User: The target is the chemotaxis protein CheW from Pseudomonadota.

Target sequence: MTDLIATQRSAASVSPTVAEPAQYLTFMLGGEAFAIGILSIKEIIEYQGLTTVPMMPECVRGVINLRGAVVPVIDLQARLGRRSSEVTKRTCIVIVEVQGEDERQVVGVVVDVVNEVLEIAPADIEPAPTFGARIRTDFIAGMGKVRGKFVILLDVDTVLAIADELIGRAGAAHEPAVALT

Starting minibinder: DEEDEEDEAGALFVRIMRRTARSHYRNYFRRLRRRGLSDEEAEAEAMELAAEYFGAERFLFYMFGQ

Predicted complex (target, then binder):
């Protein structure tokens, strides 16, 4: 029973995960198209004022209160070594969950505008270029070919690897109840 | 104009999050099936895991909301 029928049905069914294109949210940073896998996304919200946090890396815009949780917000442009994003009506924060050392962490990233969700088959993903890259190659999961154009696929776990330290500092700064006496 | 842009952005966010919620559900379902759960068991557990990930009210809105 299980060997013959399950094997044939498993062979027909098992391949769907390998053959199924991964899905990505595409967005813009400084006029260039980027993407992250949608399995990391928890929420998308409009950009609003942030609480600044002292002693944070340059790429940290601040923190927000997301339904009682303190979430650090990263300027993704600045994290990639570029000028910080300018805030416009289209600016939004993509809330992502990334893998920290021991636990998953929730971080917001500022993007200039979100575009759409696309499916990109593994066969349409090329390795990051080894020369001429303006972004650290360990931040790049690959180059997706979409409609004759390339989209830079980011490795969010690597890009946001400092999330553990940011979470600790963001929690300390969320409430101004710290006494200095 | 400004109201129209906010309505369009809101609709876009919902479309993106519906695709996202469906993808999480399918990913949980496939992983649970690989671990040996039946279709019915995997469906129920995947729904609960996805609801936990997004928050139950938001997950239901993304998957089934109007």
């Amino acid at each position: 029973m299980t060997d013959l029928i399950a094997t044939q049905r498993s062979a027909a069914s098992v391949s769907p995960t390998v053959a199924e294109p991964a899905q990505y949210l595409t967005f813009m940073l400084g006029g260039e198209a980027f993407a992250i896998g949608i399995l990391s996304i928890k929420e998308i919200i409009e950009y609003q004022g942030l609480t600044t946090v002292p002693m944070m890396p340059e790429c940290v815009r601040g923190v927000i209160n997301l339904r009682g949780a303190v979430v650090p917000v990263i300027d993704l442009q600045a994290r990639l070594g570029r000028r910080s994003s300018e805030v416009t009506k289209r600016t939004c924060i993509v809330i992502v969950e990334v893998q920290g050392e021991d636990e998953r962490q929730v971080v917001g990233v500022v993007v200039d505008v979100v575009n759409e969700v696309l499916e990109i088959a593994p066969a349409d993903i090329e390795p990051a270029p080894t020369f001429g890259a303006r972004i650290r190659t360990d931040f790049i999961a690959g180059m997706g070919k979409v409609r004759g154009k390339f989209v830079i696929l980011l490795d969010v776990d690597t890009v946001l690897a400092i999330a553990d330290e940011l979470i600790g500092r963001a929690g300390a700064a969320h409430e101004p109840a710290v006494a200095l006496t | 104009d400004e109201e129209d842009e906010e309505d369009e952005a809101g609709a876009l966010f919902v479309r993106i999050m519906r695709r996202t919620a469906r993808s999480h559900y399918r990913n949980y379902f496939r992983r649970l099936r690989r671990r040996g759960l039946s279709d019915e068991e995997a469906e129920a557990e995947a729904m609960e895991l996805a609801a936990e990930y997004f928050g139950a009210e938001r997950f239901l809105f993304y998957m089934f909301g109007q």

Expert: All structures and binding changes here are computed predictions, not laboratory measurements.

User: What is expected of the binder substitutions p.Glu2Met + p.Asn27Arg + p.Arg58Asp, relative to the starting baseline?

Expert: Binding is likely impaired. In the binder's third helix, Arg58 forms a salt bridge with CheW's Glu43, whereas Asp58 puts like charges together, a plausible cause. Arg27 still touches CheW's Leu39, and Met2 has no stable contact. The baseline stays.

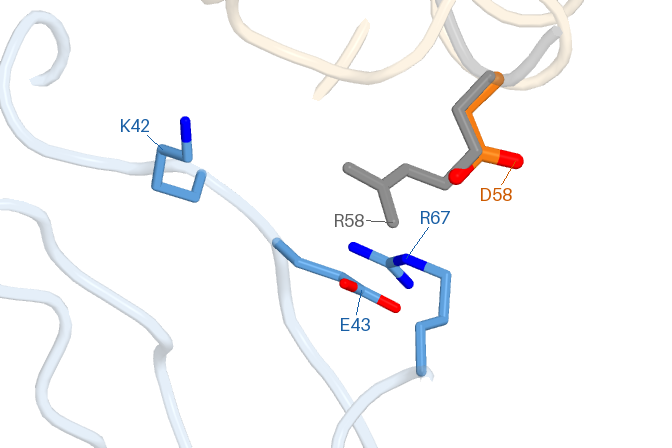
Position 58 in p.Arg58Asp near CheW's Lys42, Glu43 and Arg67, with the old side chain gray, the new one orange and target residues blue. These views use one predicted model apiece and draw its polar contacts as dashes; the text goes by what most predictions agree on, which may be fewer bonds.

User: Does p.Phe13Ala + p.Arg19Met reduce binding?

Expert: Yes, the predicted reduction is large. Phe13, in the first helix, covers CheW's Ile44, Ile45, Cys92 and Val114, while alanine reaches only Ile44. Met19 retains the contact with CheW's Val117, so lost coverage at 13 is the likelier explanation.

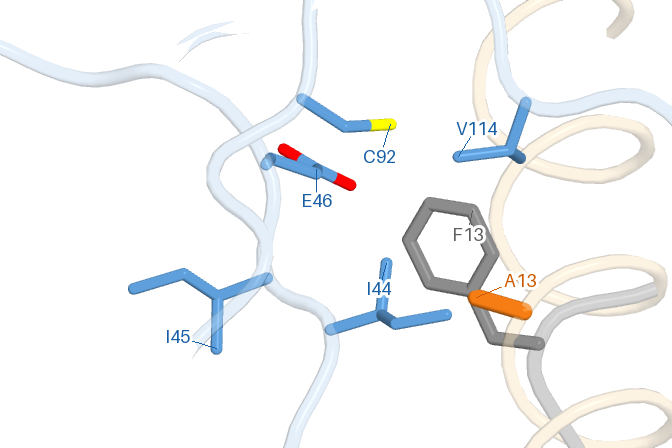
The p.Phe13Ala substitution beside CheW's Ile44, Ile45, Cys92 and Val114.

User: What does p.Phe13Met + p.Ile16Pro + p.Arg26Ser do?

Expert: Decline, predicted to be steep, with no reliable placement of the binder. Ile16 normally nestles among CheW's Leu25, Ile44, Val114 and Val117, and proline may disrupt its helix. Serine also cannot reproduce Arg26's salt bridge to CheW's Glu20. The effects cannot be separated.

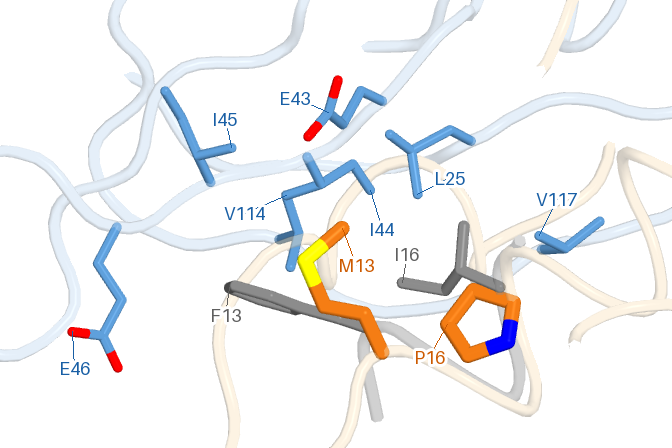
The p.Phe13Met + p.Ile16Pro substitutions, laid onto the earlier pose, near CheW's Leu25, Ile44, Val114 and Val117.

User: Is binding preserved, improved or reduced following p.Arg19Leu + p.Phe54Asp?

Expert: Greatly reduced, the prediction says. Leu19 still meets CheW's Val117, but Asp54, in the second helix, loses phenylalanine's contact with CheW's Lys42. A ring can lie along lysine's hydrocarbon stem, which a short carboxylate may be unable to do.

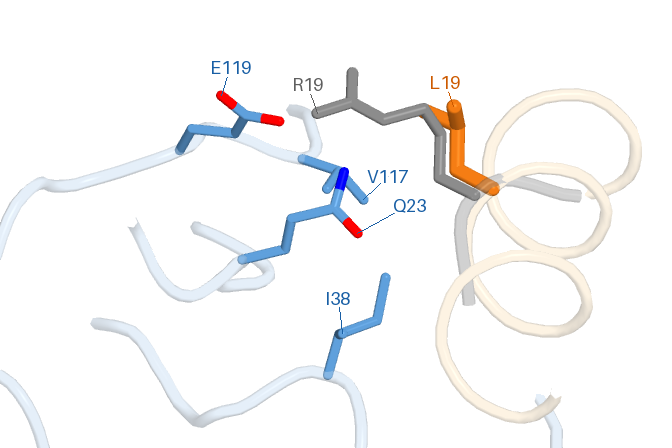
The p.Arg19Leu substitution near CheW's Gln23, Val117 and Glu119.

User: What is the expected outcome of p.Asn27His + p.Tyr53Phe?

Expert: Likely improved, making this the baseline. His27 keeps the contact with CheW's Leu39. Phe53 gives up tyrosine's hydrogen bonds to CheW's backbone at Leu39, Ser40 and Ile41, but still rests against Ile41, Lys42 and Glu97 and keeps its own backbone hydrogen bond to Lys42. The hydroxyl seems dispensable, though the contacts do not explain the gain.

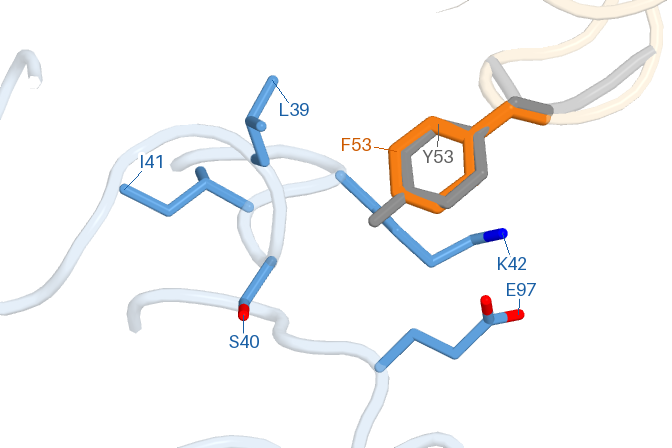
The p.Tyr53Phe substitution beside CheW's Leu39, Ser40, Ile41, Lys42 and Glu97.

User: Does p.Met17Gln + p.Phe53Met + p.Arg58Lys weaken binding?

Expert: Yes, severely in the prediction, and the binder's position becomes uncertain. Met17 lies against CheW's Ile41, Glu43 and Ile44. Making it polar, removing the ring at 53 and shortening the cation at 58 could each contribute.

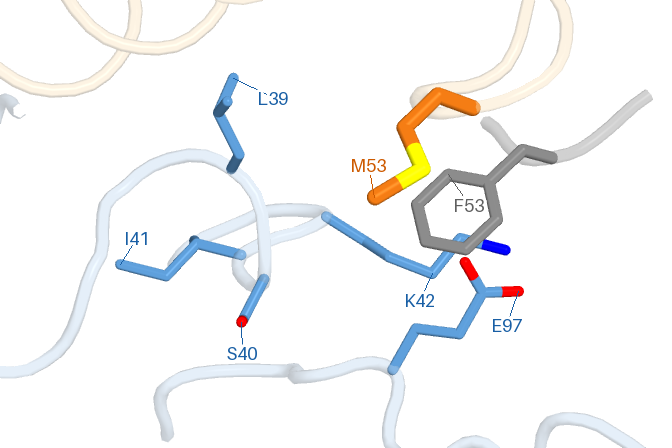
The p.Phe53Met substitution near CheW's Ile41, Lys42 and Glu97.

User: Briefly, what follows from p.Ile16Val + p.His27Arg + p.Tyr62Asn?

Expert: A predicted decline. The smaller Val16 no longer reaches CheW's Val114, Asn62 loses tyrosine's glancing contact with CheW's Lys42 and Glu43, and Arg27 stays on CheW's Leu39. The binder shifts and loses hydrophobic contacts at 13 and 17, suggesting a looser fit.

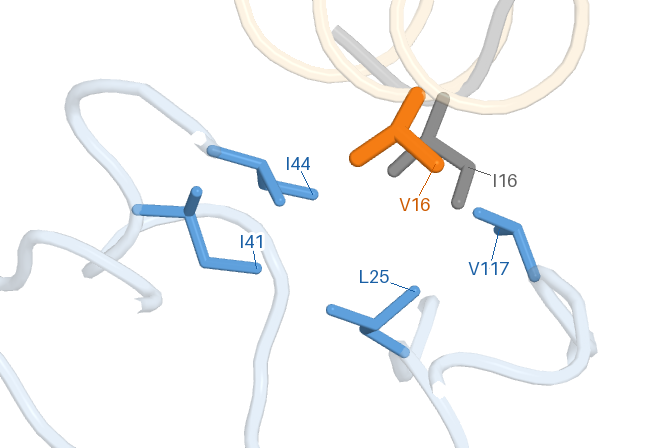
The p.Ile16Val substitution near CheW's Leu25, Ile44 and Val117, with the old binder laid onto the new pose.

User: Does p.Met17Tyr preserve, improve or reduce binding?

Expert: It sharply reduces predicted binding, leaving no dependable pose. Flexible, nonpolar methionine apparently fits against CheW's Ile41, Glu43 and Ile44 in a way that a bulky, rigid ring cannot.

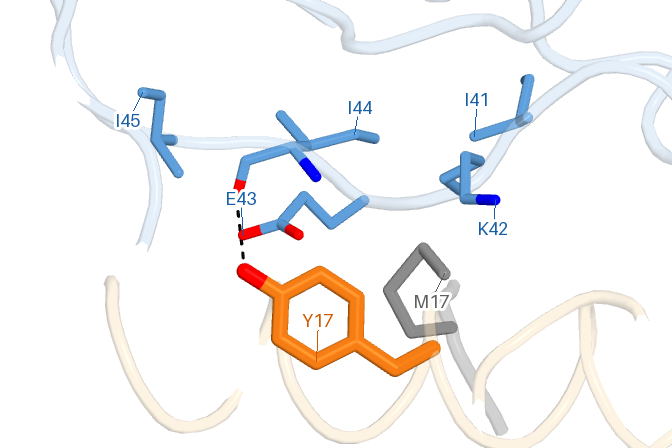
The p.Met17Tyr substitution beside CheW's Ile41, Glu43 and Ile44.

User: What is expected of p.Phe13Arg?

Expert: Binding likely improves, and this becomes the baseline. Arginine keeps CheW's Ile44 and Ile45, trading Cys92 and Val114 for Glu46. Its long stem may supply packing that alanine could not, with its charge suiting the nearby glutamate, although no salt bridge is modelled.

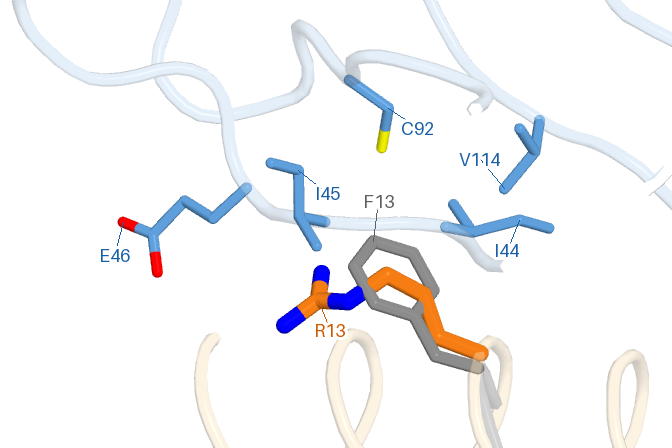
The p.Phe13Arg substitution among CheW's Ile44, Ile45, Glu46, Cys92 and Val114.

User: Does p.Thr20Ala reduce binding?

Expert: No, predicted binding holds. Both side chains touch CheW's Ile38, so a methyl group seems sufficient. Without a clear gain, the baseline keeps threonine.

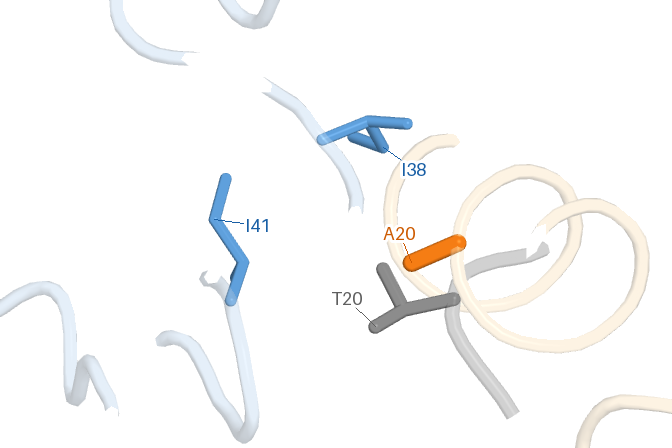
The p.Thr20Ala substitution near CheW's Ile38 and Ile41.

User: What does p.Glu3Phe + p.Thr20Ala + p.His24Arg do?

Expert: Improvement, as modelled, and all three enter the baseline. Arg24, like histidine, touches CheW's Leu39 and hydrogen-bonds to its backbone. Ala20, neutral alone, stays on CheW's Ile38, and position 3 has no stable contact either way. These unchanged contacts leave the gain unexplained.

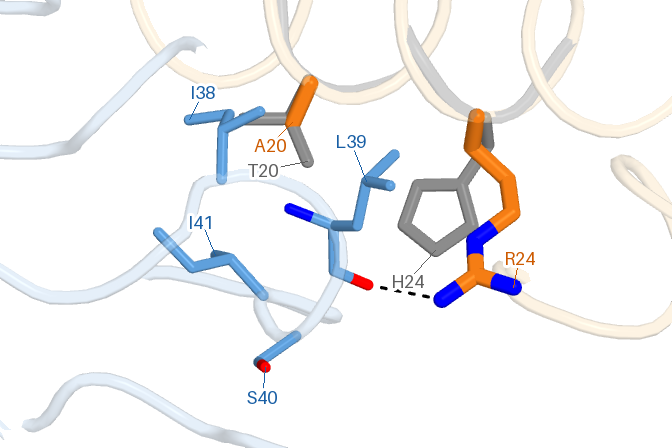
The p.His24Arg + p.Thr20Ala substitutions near CheW's Ile38 and Leu39, with the old binder laid onto the new pose.

User: Is binding preserved, improved or reduced following p.Asp7Ser?

Expert: Preserved, by prediction, so the baseline stays. Neither side chain engages CheW. The binder's Glu2 gains a salt bridge to CheW's Arg67 but also approaches its like-charged Glu43, with no evident net benefit.

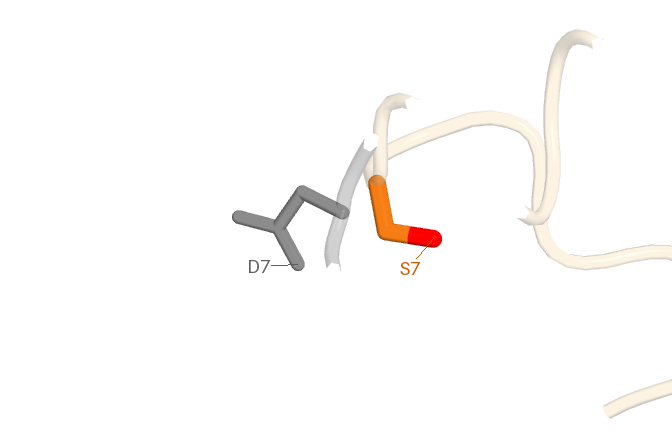
The p.Asp7Ser substitution, with no target residue close enough to draw.

User: What is the expected outcome of p.Phe54Asp alone?

Expert: Likely much impaired. The contact with CheW's Lys42 disappears, and the binder's Leu12 and Ile16 lose CheW's Val114. This isolates a substitution from the fourth trial and suggests that opposite charge cannot replace the ring's packing against lysine.

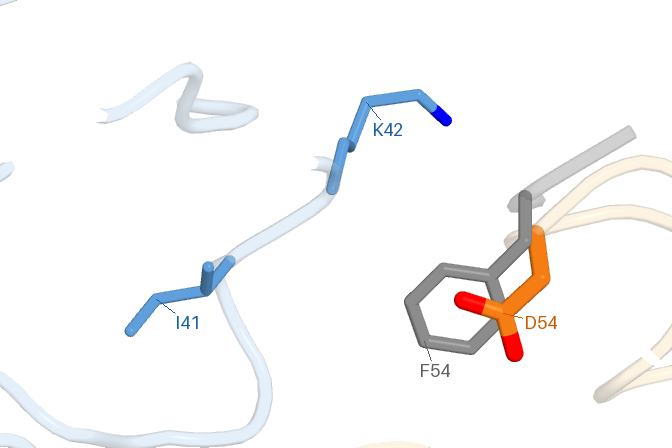
The p.Phe54Asp substitution beside CheW's Ile41 and Lys42.

User: Does p.Phe53Tyr + p.Phe54Tyr + p.Arg58His reduce binding?

Expert: Yes, it is predicted to. Tyr53 hydrogen-bonds to the backbone of CheW's Leu39 but loses Ile41 and Glu97, while Tyr54 keeps CheW's Lys42. His58 only grazes CheW's Glu43 and Arg67, without the salt bridge. The losses at 53 and 58 are both plausible causes.

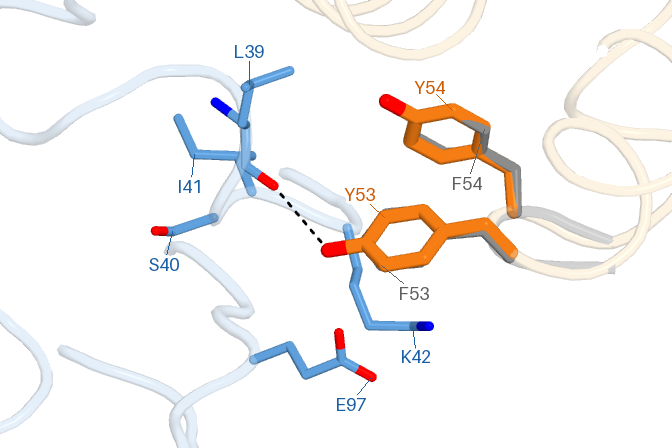
The p.Phe53Tyr + p.Phe54Tyr substitutions near CheW's Leu39, Ile41, Lys42 and Glu97, with the old binder laid onto the new pose.

User: Briefly, what is the consequence of p.Ala11Arg + p.Ser23Ala?

Expert: Essentially none is predicted, and the baseline stands. Position 11 stays out of the interface. Ala23 loses serine's hydrogen bond to CheW's Gln23, but the binder's Arg19 forms one there, perhaps compensating.

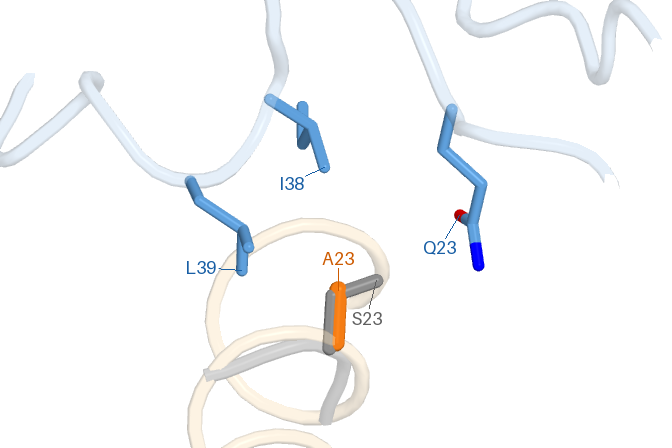
The p.Ser23Ala substitution near CheW's Gln23, Ile38 and Leu39.

User: Does p.Arg19Glu + p.His27Trp + p.Phe54Glu preserve, improve or reduce binding?

Expert: A large reduction is predicted. Glu19 keeps CheW's Val117 and adds a hydrogen bond to its Gln23, and Trp27 keeps CheW's Leu39. Glu54 loses CheW's Lys42, just as aspartate does, making it the main suspect.

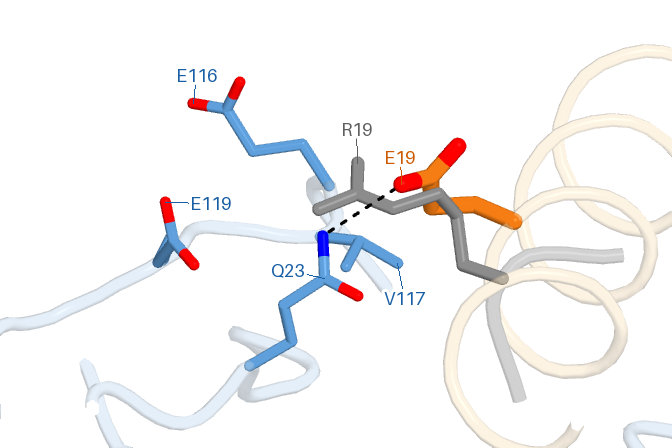
The p.Arg19Glu substitution near CheW's Gln23, Glu116, Val117 and Glu119.

User: What is expected of p.Glu6Ala + p.Phe53Gly?

Expert: Binding is likely far weaker. Position 6 has no stable contact before or after. Gly53 merely brushes CheW's Lys42, losing Ile41, Glu97 and the backbone hydrogen bond, and the binder shifts. Removing the ring probably removes an anchor, and glycine may also loosen the helix.

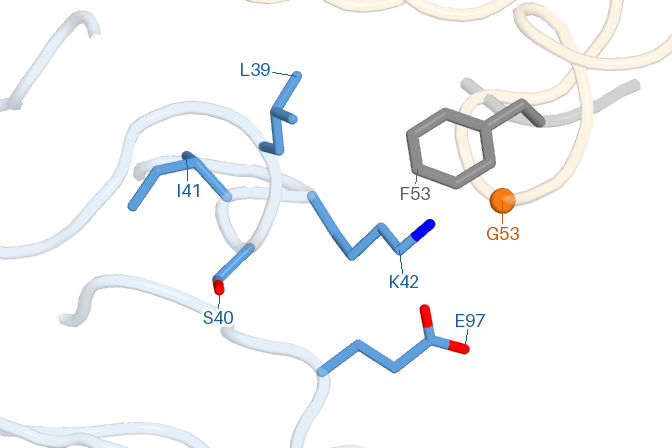
The p.Phe53Gly substitution near CheW's Ile41, Lys42 and Glu97.

User: Which design is best overall?

Expert: The eleventh trial's, carrying p.Glu3Phe + p.Phe13Arg + p.Thr20Ala + p.His24Arg + p.Asn27His + p.Tyr53Phe. It is predicted to bind far better than the start, with a confidently modelled interface.

Final sequence: DEFDEEDEAGALRVRIMRRAARSRYRHYFRRLRRRGLSDEEAEAEAMELAAEFFGAERFLFYMFGQ

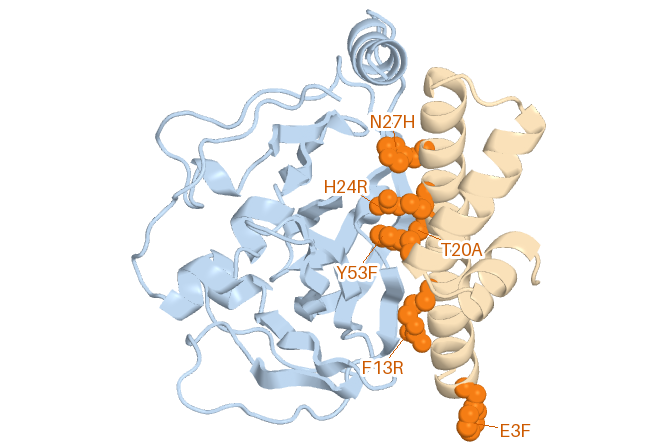
The final complex, with CheW pale blue, the binder pale orange and side chains that differ from the start as orange spheres.

User: What does CheW want from a binder?

Expert: The predictions favor hydrophobic packing around CheW's Ile41 to Ile44 and the neighboring Leu25, Val114 and Val117, supplied by the binder's Ile16, a flexible Met17, and phenylalanines at 53 and 54. Single substitutions support Met17 and Phe54 directly, and favor arginine over phenylalanine at 13.

Combined substitutions suggest keeping Arg58 opposite CheW's Glu43. Alanine suffices at 20, Arg24 and His27 accompany gains at CheW's Leu39, and positions 7, 11 and 23 appear tolerant.

The predictions argue against acids at 54 and tyrosine at 17. Less directly, they disfavor proline at 16, an acid at 58, and much smaller side chains at 13 or 53.